User: The target is small ribosomal subunit protein bS20 from Aminobacterium.

Target sequence: MPNKKSAEKRMRTSEKNRLYNRYWTSRCKTAAKRVLEAVNNQDAELAGKRLQVAQSVIDKAVVKGVMHRSTGARRKSLLTNKVKALAGAAPESSQE

Starting nanobody, numbered sequentially: EVQLVESGGGLVQAGGSLRLSCVASGITNLSGTMAWYRQPPGNERDWVATITSYFVAYADSVKGRFTVSRDNAKNTLYLQMNSLEPEDTATYYCWDKKRKIWGQGTLVTVSS

Computed backbone of the complex, before any changes:
Amino acid sequence: MPNKKSAEKRMRTSEKNRLYNRYWTSRCKTAAKRVLEAVNNQDAELAGKRLQVAQSVIDKAVVKGVMHRSTGARRKSLLTNKVKALAGAAPESSQE
Amino acid sequence: EVQLVESGGGLVQAGGSLRLSCVASGITNLSGTMAWYRQPPGNERDWVATITSYFVAYADSVKGRFTVSRDNAKNTLYLQMNSLEPEDTATYYCWDKKRKIWGQGTLVTVSS
């Protein structure tokens, strides 16, 4: 029969890991959403500011082991490309 | 009243360099999103580069050759243009997004 104290420790550790992963996943999702909202509103200053936050949160999630580094790199690249494309699509006086 | 005045244009040989300046007057600081555009003779105005408080972006045709910077103490936006090509010949304009104003333009002619 499994040791009761060992089973209880595993349950506490599993719950702690679940809450930890949820915390970081939620922060990454929220930060990315805020970048895309600024991009959708065509606000290059705010998009750039929020991009710095999103990159930092994603990097921390990778360091903490919540997110694989390749996934983090892909998500950062996607957001960066959208923000820089917004800058290139900024108001152009003569284009039709 | 805020005005943007570009300068530094002129005639330069292919492969040469120029630095354009855009001086903002009537304000206490030059911040926020600003951009450089250019209008080649007989063509529409094209985007060149954008600078924000957080990043700079360039058109593909100028990446690695042009650099945008600004000096807030002088209320001046710069465009350093290196390795110039005849296709870079245009009137160059600065644009302030917040105030939605253009400068008067400065002509750059690149001869072969």
């Amino acid at each position: 029969m499994p040791n009761k104290k060992s089973a209880e420790k595993r349950m506490r550790t599993s719950e702690k890991n679940r809450l930890y992963n949820r915390y970081w996943t939620s922060r990454c999702k929220t930060a990315a959403k805020r970048v895309l909202e600024a991009v959708n509103n065509q606000d290059a200053e705010l998009a750039g500011k929020r991009l710095q936050v999103a990159q930092s949160v994603i990097d921390k999630a990778v360091v903490k082991g919540v997110m694989h580094r390749s996934t983090g790199a892909r998500r950062k690249s996607l957001l960066t490309n959208k923000v820089k494309a917004l800058a290139g699509a900024a108001p152009e006086s003569s284009q039709e | 009243e805020v005005q943007l005045v570009e300068s530094g244009g002129g005639l330069v040989q292919a492969g040469g360099s120029l630095r354009l300046s855009c001086v903002a007057s009537g304000i206490t600081n030059l911040s926020g999103t600003m951009a450089w555009y250019r209008q080649p003779p007989g063509n529409e105005r094209d985007w060149v580069a954008t600078i924000t408080s957080y990043f700079v972006a360039y058109a593909d045709s100028v990446k690695g050759r042009f650099t945008v910077s600004r000096d807030n103490a002088k209320n001046t936006l710069y465009l350093q243009m290196n390795s110039l090509e005849p296709e870079d010949t245009a009137t160059y304009y600065c644009w302030d997004k917040k105030r939605k104003i253009w400068g008067q333009g400065t002509l750059v002619t690149v001869s072969s």

All structures and effects on binding here are computed by a model rather than measured.

What does S53G do to the starting design, our reference?

Advisor: It is predicted to be strongly deleterious. The binder's S53, in CDR2, hydrogen-bonds to the target's E45 through both backbone and side chain. With glycine, no reliable bound arrangement emerges. Losing the hydroxyl and loosening the loop may both contribute.

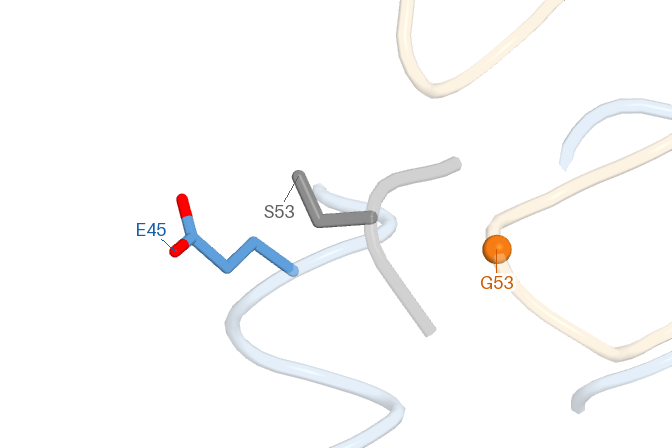
S53G beside the target's E45, with the old side chain gray, the new one orange and target residues blue. These views use one predicted model apiece and draw its polar contacts as dashes; a bond that most other predictions lack is treated as absent in the text.

User: What about L30I, in CDR1?

Advisor: The prediction is neutral. Neither leucine nor isoleucine makes lasting contact with the target, so moving the side chain's branch probably matters little.

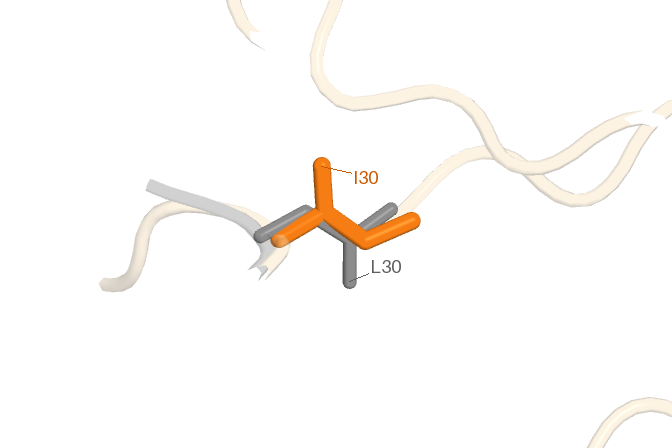
L30I, with no target residue close enough to draw.

User: And A57F, in CDR2?

Advisor: This edit is predicted to be beneficial, and the mutant becomes the reference. Alanine only grazes the target's K84 and A87, whereas phenylalanine lies against both and reaches V83. Its ring plausibly covers a greasy patch that includes the lysine's hydrocarbon stem.

The binder also shifts. Its F55 leaves the target's V83 and K84 for L51 and Q52, its W47 meets K84, and its Y54 loses touch with E45.

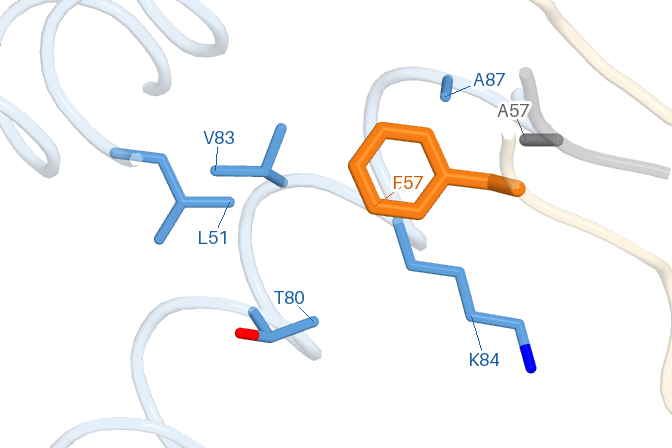
A57F with the target's L51, T80, V83, K84 and A87.

User: How does V56T fare next door?

Advisor: It is predicted to be neutral. Neither residue engages the target consistently, which may be why a hydroxyl can replace a methyl here.

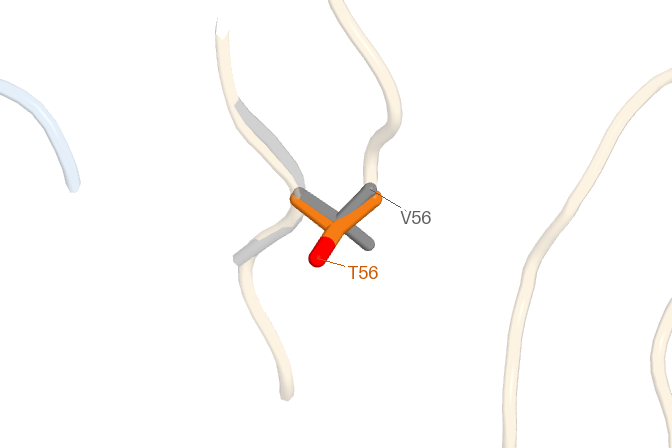
V56T, with no target residue within drawing range.

User: What happens with G32Y, in CDR1?

Advisor: The predicted effect is deleterious. Tyrosine rests against the target's E45, which glycine only brushes, but the binder's neighboring T33 loses its backbone hydrogen bond to that glutamate. The added bulk seems to cost more than it supplies.

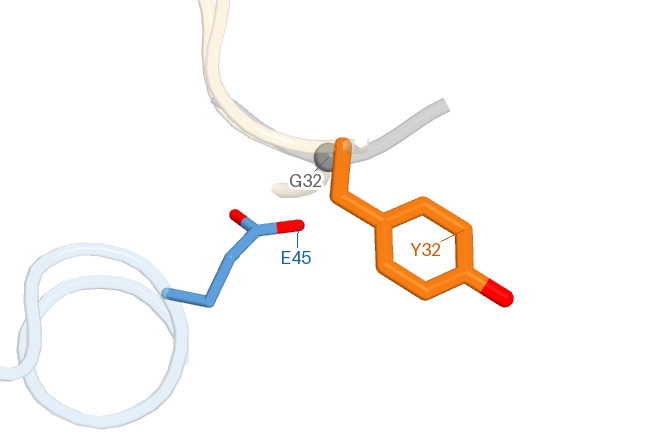
G32Y beside the target's E45.

User: And K97W, in CDR3?

Advisor: K97W is predicted to be beneficial, so it joins A57F in the reference. Lysine contacts the target's A44, while tryptophan spans A44, L86 and A87. A broad ring likely suits these nonpolar residues better than a flexible, charged chain. The binder's W47 also gains a hydrogen bond to the target's A87 backbone, although the salt bridge from binder K100 to target E92 disappears.

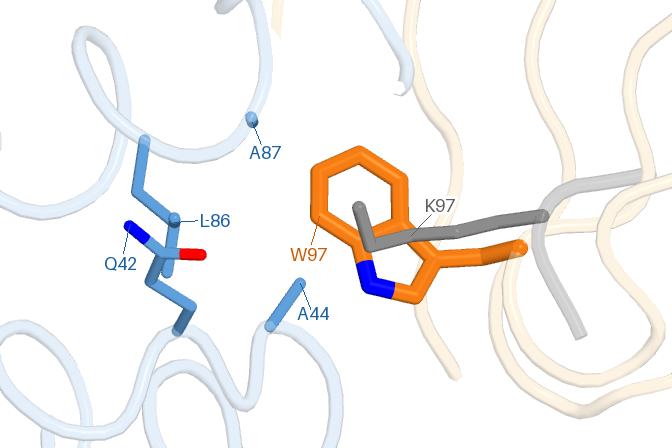
K97W with the target's Q42, A44, L86 and A87.

User: What does F57L do?

Advisor: It is predicted to be strongly deleterious. Leucine keeps the target's K84 and A87 but misses V83. The binder's F55 moves toward V83, giving up L51, Q52 and Q55. Hydrophobicity alone appears insufficient at position 57.

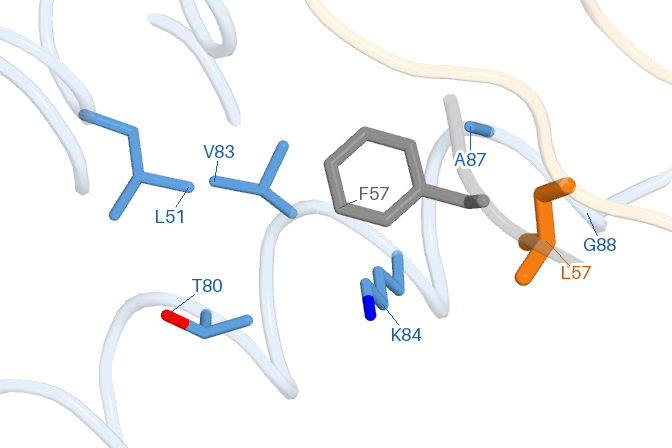
F57L with target residues including V83, K84 and A87.

User: What about proline there, F57P?

Advisor: Again the prediction is strongly deleterious. Proline loses the target's V83 and only skims K84 and A87, while the binder's F55 trades Q52 and Q55 for V83. Proline may also strain the binder's backbone.

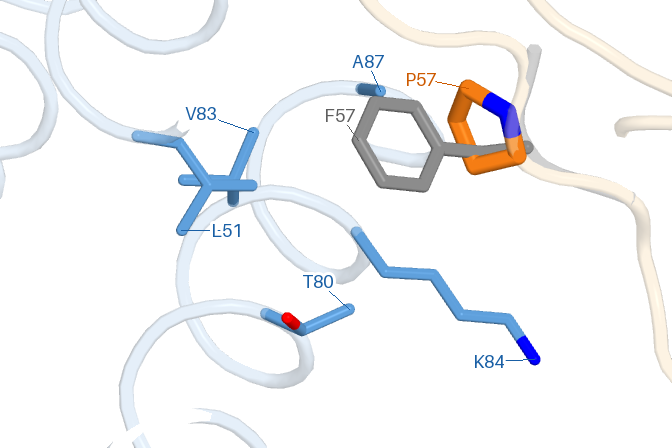
F57P near the target's V83, K84 and A87.

User: And F57M?

Advisor: Methionine is predicted to be highly deleterious too. It reaches the target's V83 and K84 but not A87, and the binder's F55 again leaves L51, Q52 and Q55. A flexible chain may be a poor substitute for a flat ring in holding this arrangement.

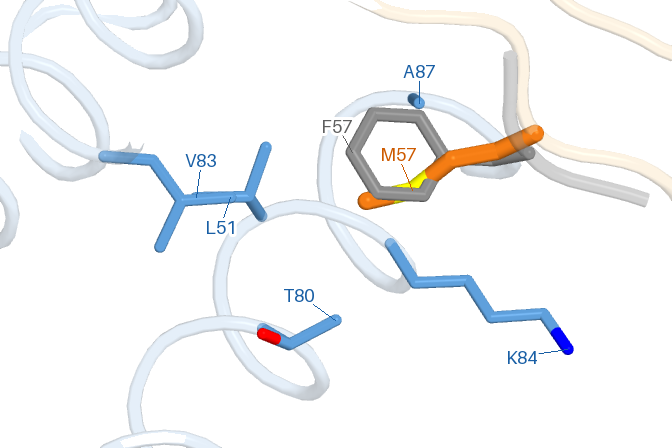
F57M alongside the target's V83, K84 and A87.

User: What is the effect of T50A, in CDR2?

Advisor: A large deleterious effect is predicted. Threonine both touches the target's A87 and hydrogen-bonds to its backbone. Alanine keeps the touch but has no hydroxyl for the bond, and the binder's F57 slips off A87. That small polar anchor probably helps seat the loop.

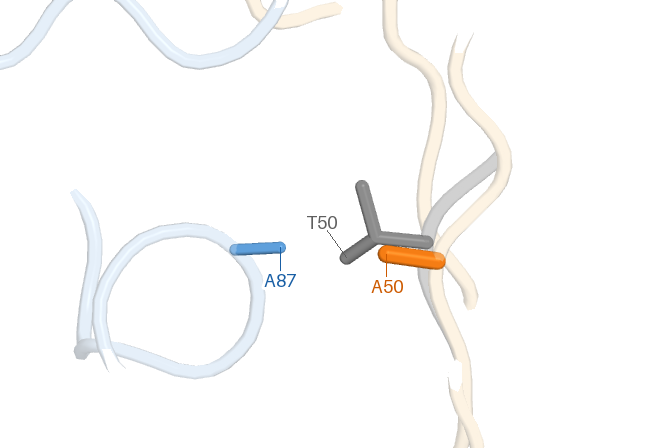
T50A beside the target's A87.

User: How does F57E do?

Advisor: It is predicted to be deleterious. Glutamate forms a salt bridge with the target's K84 but gives up V83 and A87. The binder's W47 loses K84, and its F55 loses L51 and Q52. Charge pairing apparently cannot repay the lost nonpolar contact.

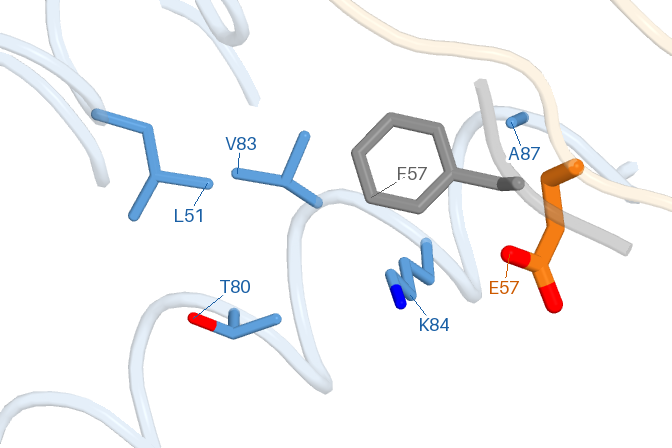
F57E with the target's K84 and nearby V83 and A87.

User: And Y58I, also in CDR2?

Advisor: This mutant is predicted to be neutral, so Y58 stays. Both residues hydrogen-bond to the target's K84 through their backbone, which likely explains the tolerance. The binder's K63 comes near the similarly charged K84, with no evident net cost.

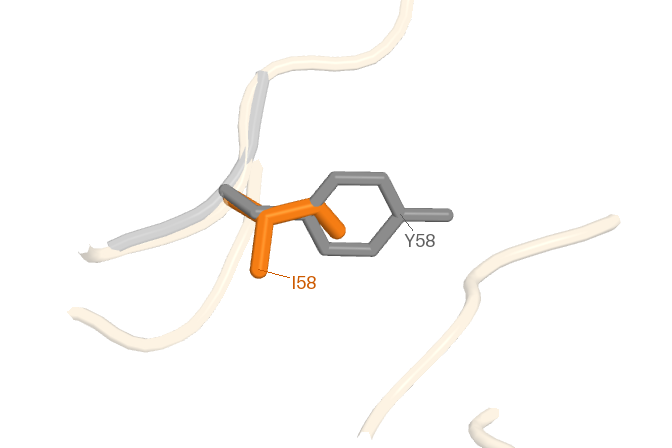
Y58I, with no target residue near enough to be shown.

User: What about a larger ring, F57W?

Advisor: The edit is predicted to be deleterious. Tryptophan keeps the target's V83, K84 and A87 and adds L51 and T80, but the binder's Y58 loses its backbone hydrogen bond to K84. The bigger ring may displace its neighbor, outweighing the wider coverage.

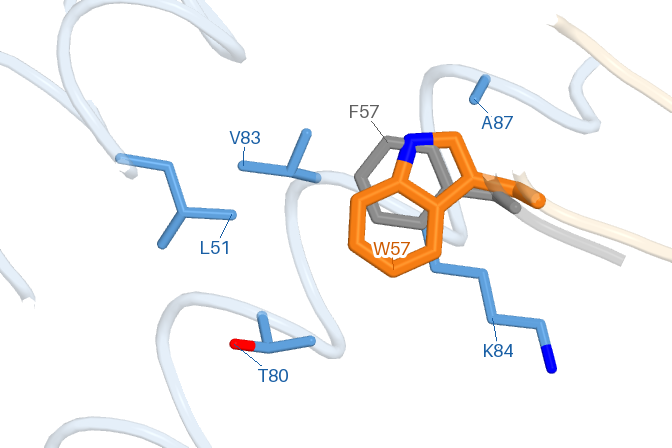
F57W with the target's L51, T80, V83, K84 and A87.

User: And going back to alanine, F57A?

Advisor: Reverting is predicted to be deleterious. Alanine makes only glancing contact with the target's K84 and A87, the binder's W47 loses K84, and its F55 swings from L51 and Q52 to V83 and A87. The phenylalanine therefore still seems to matter with W97 present. The contacts leave it unclear why alanine costs less than leucine or methionine.

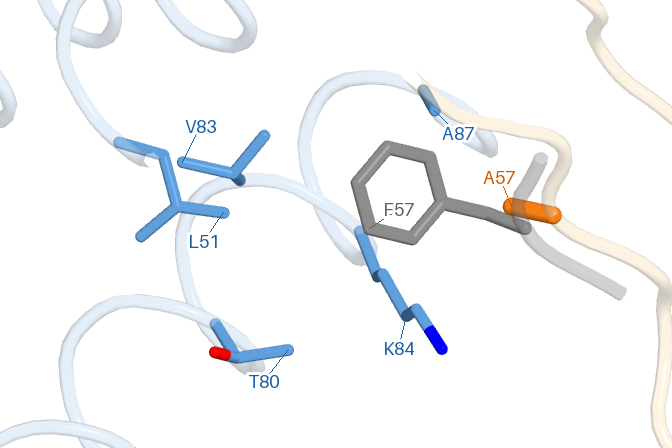
F57A facing the target's V83, K84 and A87.

User: What does F57K give?

Advisor: A strongly deleterious prediction. Lysine touches the target's K84 and hydrogen-bonds to its backbone but abandons V83 and A87, and the binder's F55 leaves L51 and Q52. Placing a positive charge beside K84 may add to the penalty.

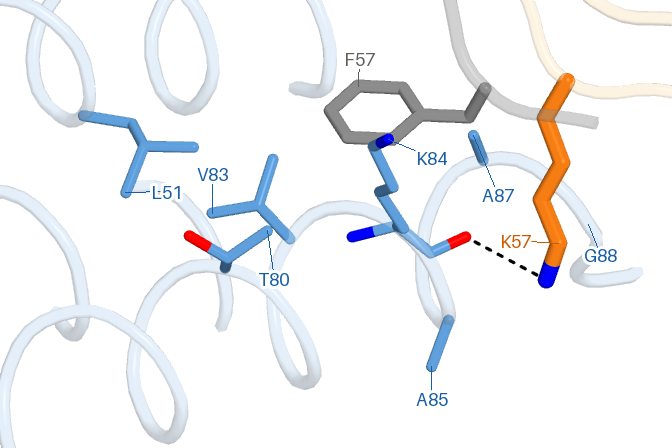
F57K among target residues including V83, K84 and A87.

User: How about T50W?

Advisor: It is predicted to be deleterious. Tryptophan spreads over the target's A44, V83, K84, L86 and A87, and hydrogen-bonds to the backbone of K84 instead of A87. Around it, binder W47 loses its bond to target A87, binder S53 loses its backbone bond to target E45, and binder Y37 switches its bond from target A89 to A87. The bulk seems to disturb a network that threonine fits.

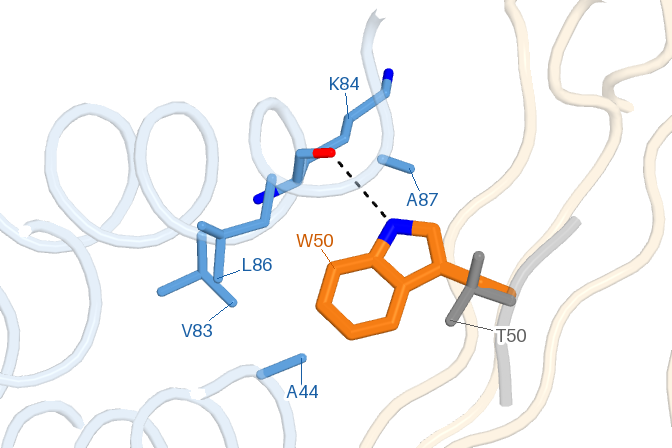
T50W with the target's A44, V83, K84, L86 and A87.

User: And F57Q?

Advisor: Glutamine is predicted to be deleterious. Of the ring's target partners it retains only K84, and the binder's F55 shifts from L51 and Q52 to V83 and A87. A polar amide is probably a poor match for this patch.

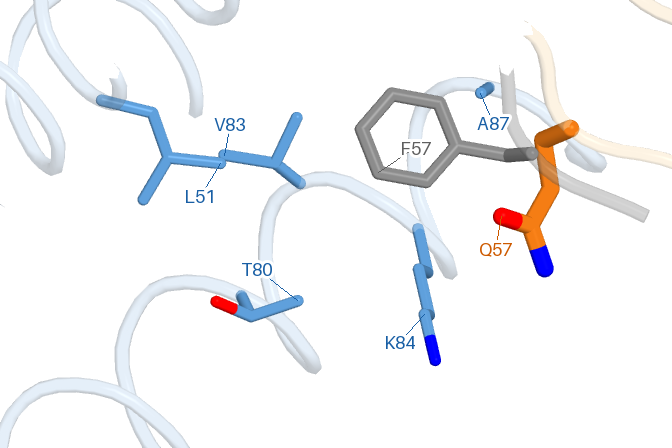
F57Q close to the target's V83, K84 and A87.

User: What happens with F57Y?

Advisor: This edit is also predicted to be deleterious. Tyrosine meets the target's V83, K84 and A87 just as phenylalanine does, so the contacts do not explain the result. One possibility is that its hydroxyl is partly buried without a partner.

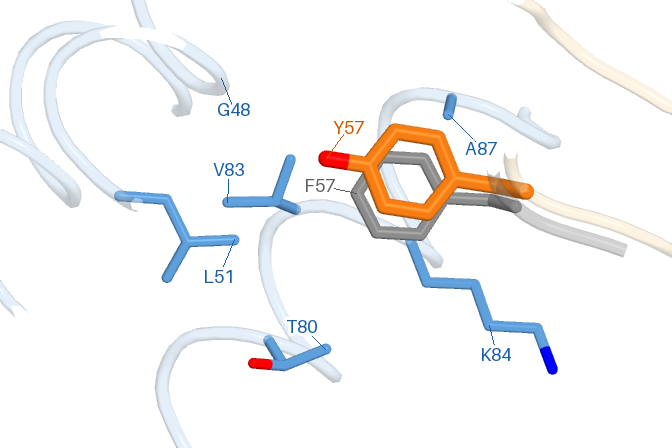
F57Y with the target's G48, L51, T80, V83, K84 and A87.

User: And K100A, in CDR3?

Advisor: The predicted effect is neutral, and K100 stays. In the reference, lysine only brushes the target's E92, and alanine is similarly marginal against S93. With the salt bridge already gone, there is presumably little to lose.

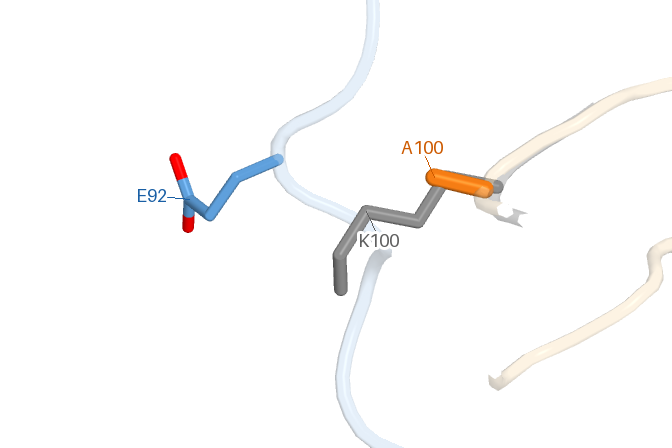
K100A near the target's E92.

User: Which design is best overall, and what does this target want?

Advisor: The best carries A57F and K97W. It is predicted to bind far better than the start, with a confidently modelled interface.

Final sequence: EVQLVESGGGLVQAGGSLRLSCVASGITNLSGTMAWYRQPPGNERDWVATITSYFVFYADSVKGRFTVSRDNAKNTLYLQMNSLEPEDTATYYCWDWKRKIWGQGTLVTVSS

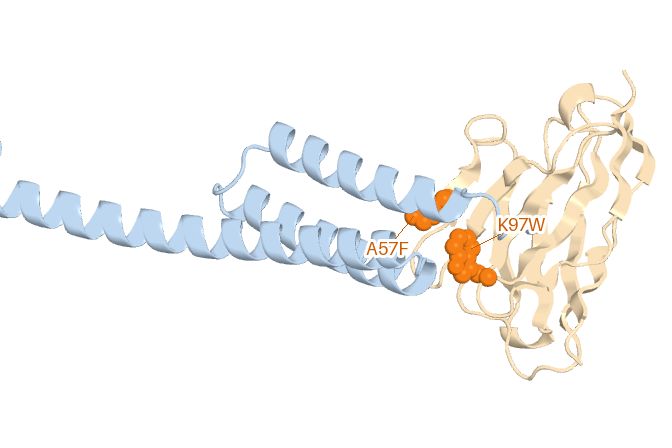
The final complex, with the target pale blue, the binder pale orange and the side chains changed from the start as orange spheres.

The predictions favor aromatic side chains over the target's nonpolar helical surface. Binder position 57 wants phenylalanine against V83, K84 and A87, an arrangement that leaves the binder's F55 on G48, L51, Q52 and Q55. Position 97 favors tryptophan over lysine, covering the target's A44, L86 and A87.

They also favor keeping small hydroxyl-bearing anchors: binder T50 for the target's A87 backbone, and binder S53, alongside T33, for its E45. In the modelled framework, though untested by edits, W47 holds the target's K84, A87 and G88, D60 pairs with K84, and Y37 and W102 join CDR3's W95 around the target's P91.

Binder positions 30, 56, 58 and 100 tolerate the edits tried. The predictions argue against stripping the hydroxyl from 50 or 53, crowding 32 or 50 with a large ring, and replacing F57, even with another aromatic. Extra contact is not favored where it comes at the cost of neighboring hydrogen bonds.